# A nanobody against a MADS-box protein

How do you grip a surface where oily side chains lie among lysines and arginines? Covering the oily ones excludes water, but covering a charge is costly unless it finds a partner. That is the problem posed by the helix and strands of our target, a MADS-box domain-containing protein from flowering plants.

The target: MGRGKIEIRRIDNTTSRQVTFSKRRKGLLKKAKELAILCDAEVGLIIFSSTGKLYEFASTRFAASYHLII

The starting nanobody: QVQLVESGGGSVQAGGSLRLSCAASGNTYLIAIFGWFRQAPGKEREGVAALNTRLGSTYYADSVKGRFTVSLDNAKNTVYLQMNSLKPEDTALYYCAADDWFTPDLDLDEDDYEYWGQGTQVTVSA

All structures and effects on binding here are computational predictions, with nothing measured. Numbering runs sequentially along each chain, without an antibody scheme.

Initially, the binder's CDR3 loop makes most contacts. Its W101 lies between the target's helix and strands, while its aspartates pair with the target's R25, K33 and K53. Each variant is built on, and compared with, the best so far: the working design.

## 1. D100→N/D105→T

Predicted affinity after D100→N/D105→T stands far below that of the working design. No reliable pose emerges. In CDR3, D100 had a salt bridge to the target's K33, while D105 only grazed the target. Losing the bridge is the likelier cause, though both swaps remove negative charge.

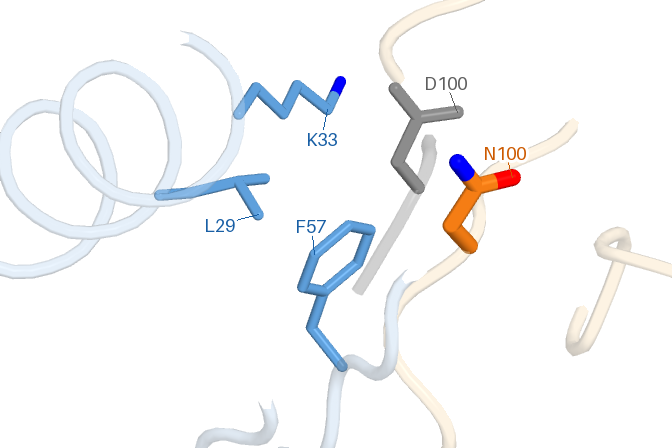
D100→N beside the target's L29, K33 and F57, with the old side chain gray, the new one orange and target residues blue. In every panel, a dashed line is a polar contact in that particular model; a bond that most other predictions lack is treated as absent in the text.

## 2. F102→N

Variant F102→N behaves as an improved binder in the prediction. This CDR3 position keeps its backbone hydrogen bond with the target's strand residue E56, and asparagine adds a side-chain hydrogen bond. An amide plausibly suits that carboxylate better than a phenyl ring does. It enters the working design.

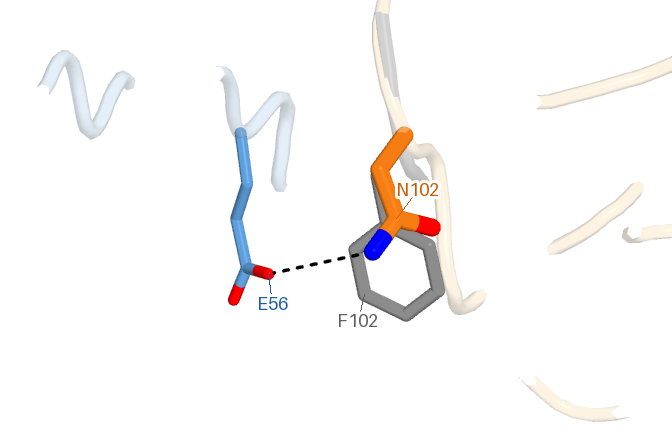
F102→N beside the target's E56.

## 3. D112→E

Following D112→E, the nanobody is expected to bind about as tightly as the working design. In CDR3, aspartate bridges the target's R25 and K53 and hydrogen-bonds to Y55. Glutamate loses K53 but holds the others, so the longer acid seems tolerable. We keep aspartate.

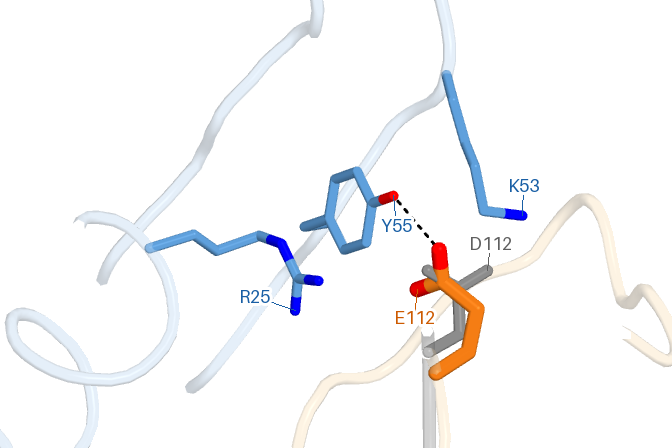
D112→E with the target's R25, K53 and Y55.

## 4. Y29→F/N102→D

In the Y29→F/N102→D variant, predicted recognition of the target is far poorer. There is no dependable pose. Y29, in CDR1, only brushed the target's I37, whereas D102 would put an acid against E56. Repulsion is plausible, but the swaps are not separated.

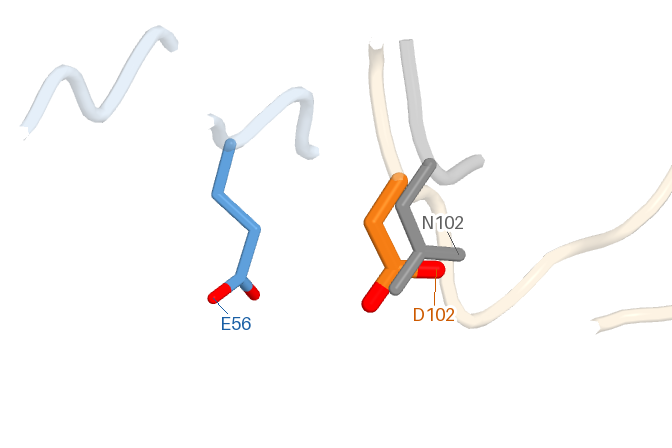
N102→D beside the target's E56.

## 5. W101→M/N102→Y

Variant W101→M/N102→Y gives a predicted loss of affinity. Tryptophan reaches the target's R25, L29, L45, I47, Y55, E56 and F57; slimmer methionine lets go of L45, I47 and F57. Tyrosine also forfeits the side-chain hydrogen bond to E56. Either could hurt, despite a new salt bridge from the binder's E114 to the target's K33.

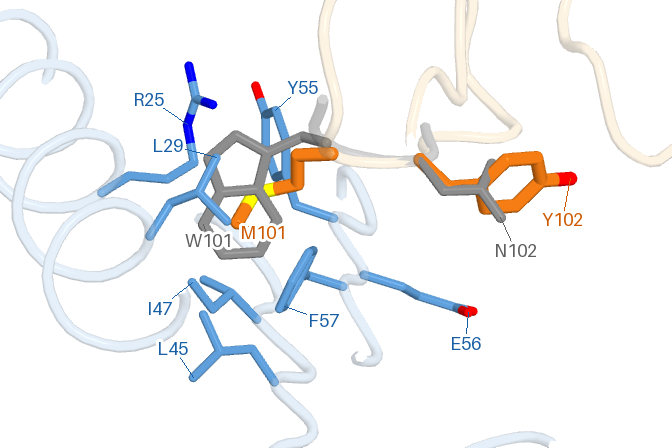
W101→M/N102→Y among the target's R25, L29, L45, I47, Y55, E56 and F57.

## 6. D100→N/D112→N

Computed affinity after D100→N/D112→N falls far below the working design's. The pose is unresolved. Amides preserve the aspartates' size but cannot form their salt bridges with the target's K33, R25 and K53. That suggests charge matters, without telling us which position matters more.

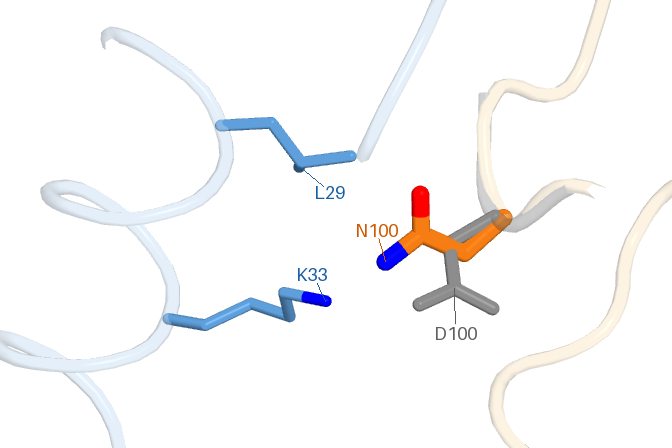
D100→N near the target's L29 and K33, with the variant overlaid on the earlier pose.

## 7. N102→D/D111→Q

Variant N102→D/D111→Q is modelled as a weaker binder. D102 keeps its backbone bond but sets its charge beside the target's like-charged E56. Q111, in CDR3, gives up salt bridges to R25 and K26 on the target helix. Both changes could contribute.

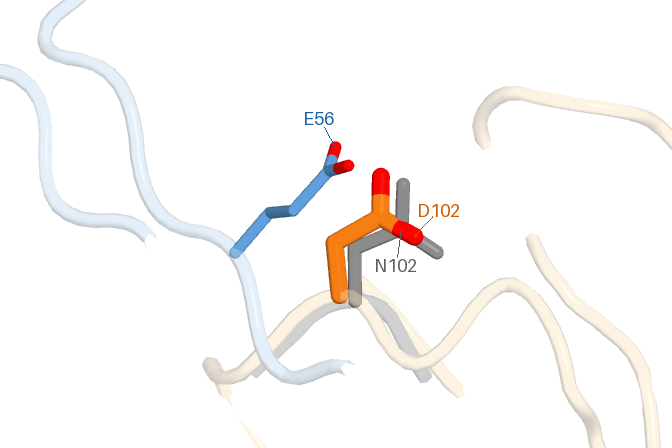
N102→D next to the target's E56.

## 8. N102→R/D105→E

Following N102→R/D105→E, the nanobody is predicted to bind far less tightly. You might expect arginine to pair with the target's E56, yet no credible pose appears. Position 105 had little contact to lose, so arginine's bulk or charge is my suspect, though an unproven one.

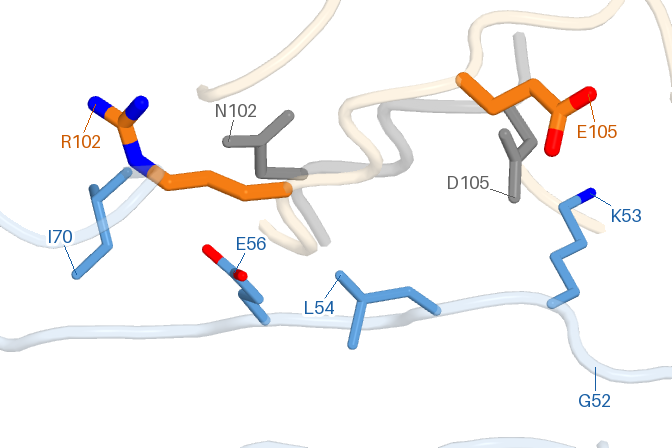
N102→R/D105→E with the target's G52, K53, L54, E56 and I70.

## 9. D112→Q

In the D112→Q variant, computed recognition is poorer than in the working design. Glutamine still packs against and hydrogen-bonds to the target's Y55, but the salt bridges to R25 and K53 disappear. Since similarly sized glutamate was tolerated, this points to the charge.

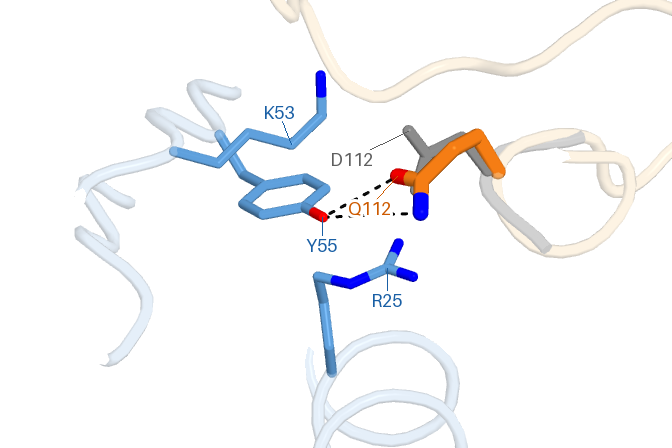
D112→Q with the target's R25, K53 and Y55.

## 10. L30→Y/D105→E

Variant L30→Y/D105→E brings a predicted gain in affinity. In CDR1, leucine rested against the target's K33 and F57; tyrosine extends that contact to I37 and S59. E105 merely skims K53. The broader ring is the likelier contributor, but the swaps come together, and both are carried forward.

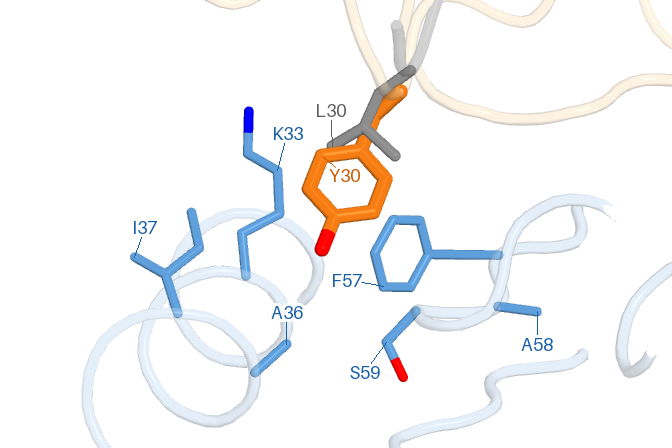
L30→Y among the target's K33, A36, I37, F57, A58 and S59.

## 11. Y29→F/Y30→K

Predicted affinity after Y29→F/Y30→K stands far below that of the working design. No trustworthy pose remains. Y29, now lying against the target's R61, loses only a hydroxyl. Position 30 trades its ring for a positive charge near the target's K33, seemingly the harsher change.

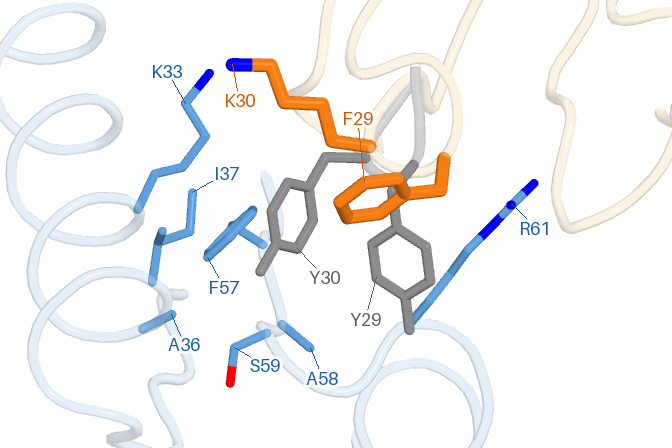
Y29→F/Y30→K overlaid on the earlier pose, with the target's K33, A36, I37, F57, A58, S59 and R61.

## 12. Y29→I

Variant Y29→I behaves, computationally, about like the working design. Tyrosine's contact with the target's loop residue R61 goes, and isoleucine finds no steady replacement. That contact apparently adds little. We retain tyrosine.

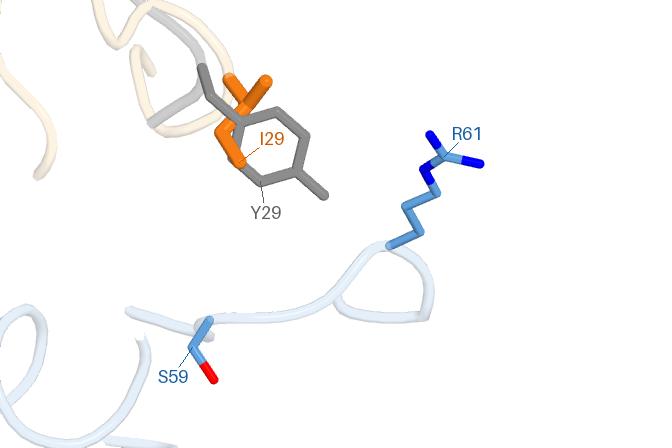
Y29→I near the target's S59 and R61.

## 13. Y30→K

Following Y30→K, the nanobody is expected to bind far less tightly. This swap alone is enough to leave the pose uncertain. Lysine probably replaces the ring poorly against the target's F57 and I37, and may repel K33.

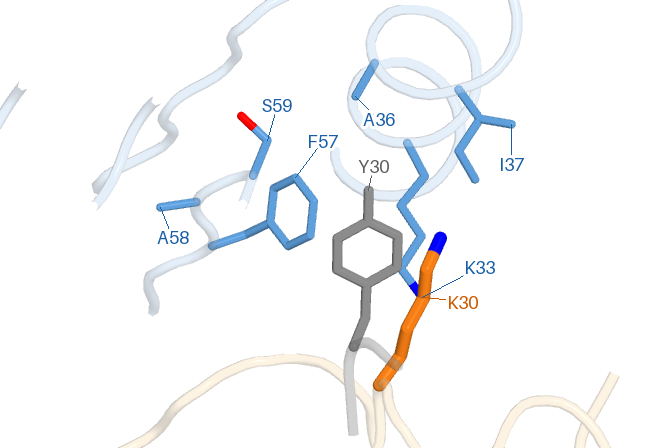
Y30→K with the target's K33, A36, I37, F57, A58 and S59.

## 14. R54→W/W101→V

In the R54→W/W101→V variant, predicted recognition is poorer. In CDR2, W54 removes a positive charge near the target's R61 and packs against E56, F57, A58 and A64. But V101 touches only L29 and Y55. Underfilling the space between helix and strands may outweigh any benefit at 54.

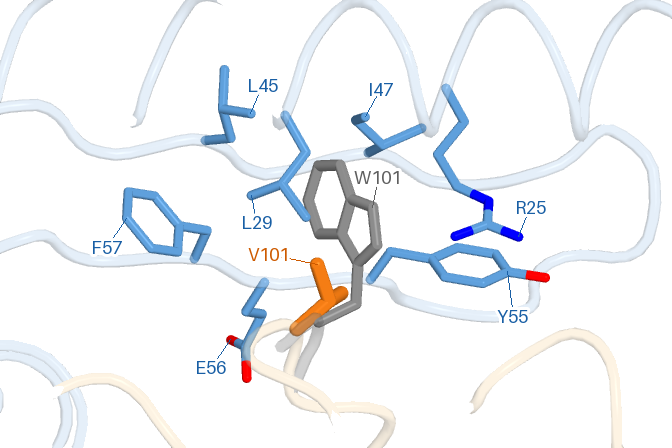
W101→V among the target's R25, L29, L45, I47, Y55, E56 and F57.

## 15. T103→I/D111→M

Variant T103→I/D111→M yields a predicted affinity gain. In CDR3, I103 meets the target's K53 and Y55 as threonine did, with a more hydrophobic surface. M111 abandons the salt bridges to R25 and K26, packs against V19 and makes a backbone hydrogen bond to S22. Those bridges are thus dispensable here, although neither swap can claim the gain alone. Both join the working design.

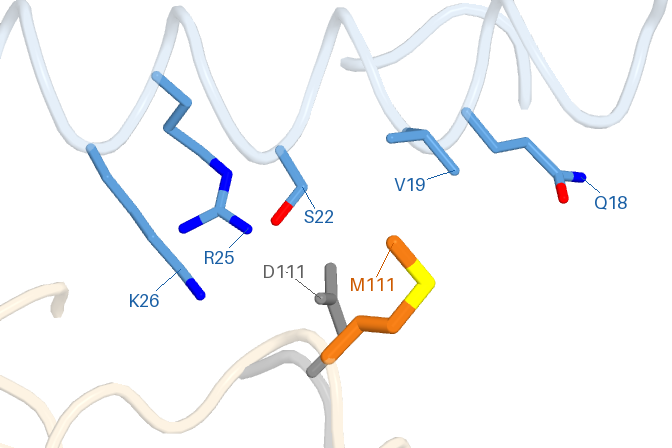
D111→M with the target's Q18, V19, S22, R25 and K26.

## 16. D112→S

Computed affinity after D112→S stands below the working design's. Serine offers a hydrogen bond to the target's K53, but loses the salt bridges and the contact with Y55. Again, a neutral polar group seems a poor substitute for this acid.

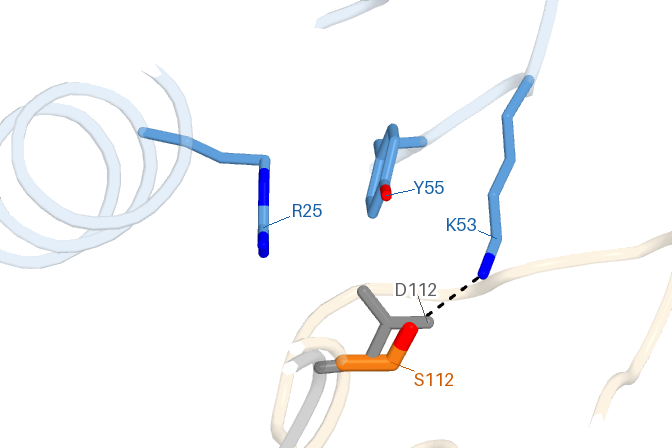
D112→S with the target's R25, K53 and Y55.

## 17. Y30→L/D112→E

Variant Y30→L/D112→E is predicted to be a weaker binder. Leucine keeps the target's K33 and F57 but loses S59, whose backbone tyrosine was hydrogen-bonding. E112 pairs with K53 but not R25. Glutamate's earlier tolerance points toward the lost tyrosine, though the background has since changed.

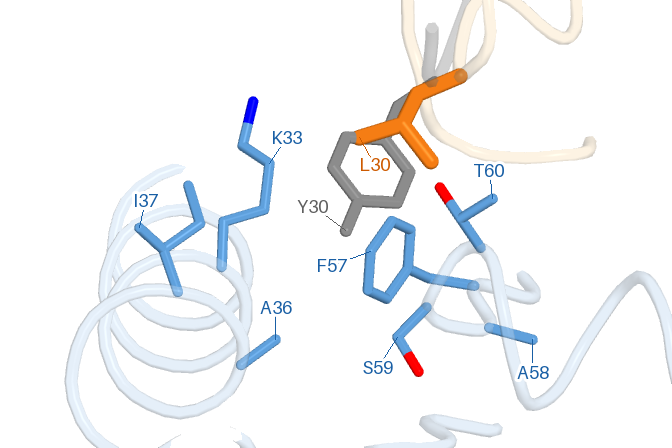
Y30→L among the target's K33, A36, I37, F57, A58, S59 and T60.

## 18. W101→K/D109→W

Following W101→K/D109→W, the nanobody is expected to bind far less tightly. No convincing pose is found. Lysine would bring charge among the target's L29, L45 and I47, close to R25. That looks more damaging than replacing CDR3's D109, which hardly reached K53, but neither swap is tested alone.

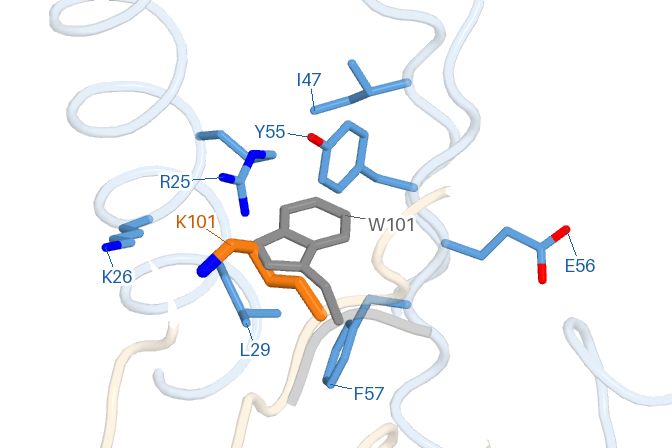
W101→K overlaid on the earlier pose, with the target's R25, K26, L29, I47, Y55, E56 and F57.

## What this target wants

The best design overall carries L30→Y/F102→N/T103→I/D105→E/D111→M. It is predicted to bind far better than the start, with a confidently modelled interface.

Its sequence: QVQLVESGGGSVQAGGSLRLSCAASGNTYYIAIFGWFRQAPGKEREGVAALNTRLGSTYYADSVKGRFTVSLDNAKNTVYLQMNSLKPEDTALYYCAADDWNIPELDLDEMDYEYWGQGTQVTVSA

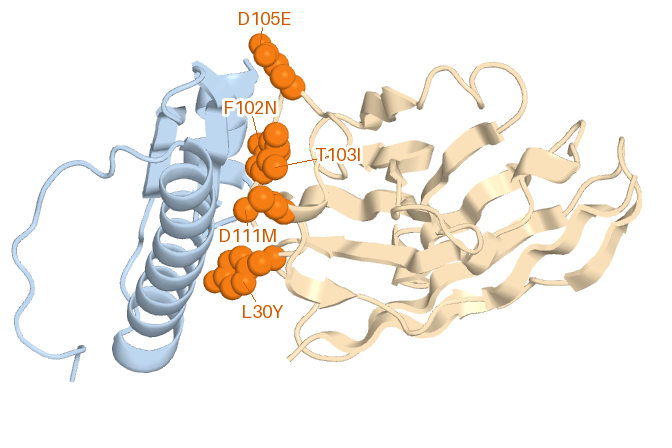
The final complex, with the target pale blue, the binder pale orange and side chains that differ from the start as orange spheres.

The predictions favor aromatic bulk at two binder positions: tryptophan at 101, between the target's helix and strands, and tyrosine at 30, against K33, F57 and S59. They favor asparagine at 102, hydrogen-bonding to the target's E56, and an acid at 112, facing R25 and K53. Aspartate at 100, paired with K33, also looks worth keeping, though it is never changed alone. Hydrophobic residues at 103 and 111 are favored as a pair, while 29 seems more forgiving.

They argue against lysine at 30 and neutralizing 112 and, on the evidence of paired swaps, against shrinking or charging 101 or placing either charge at 102.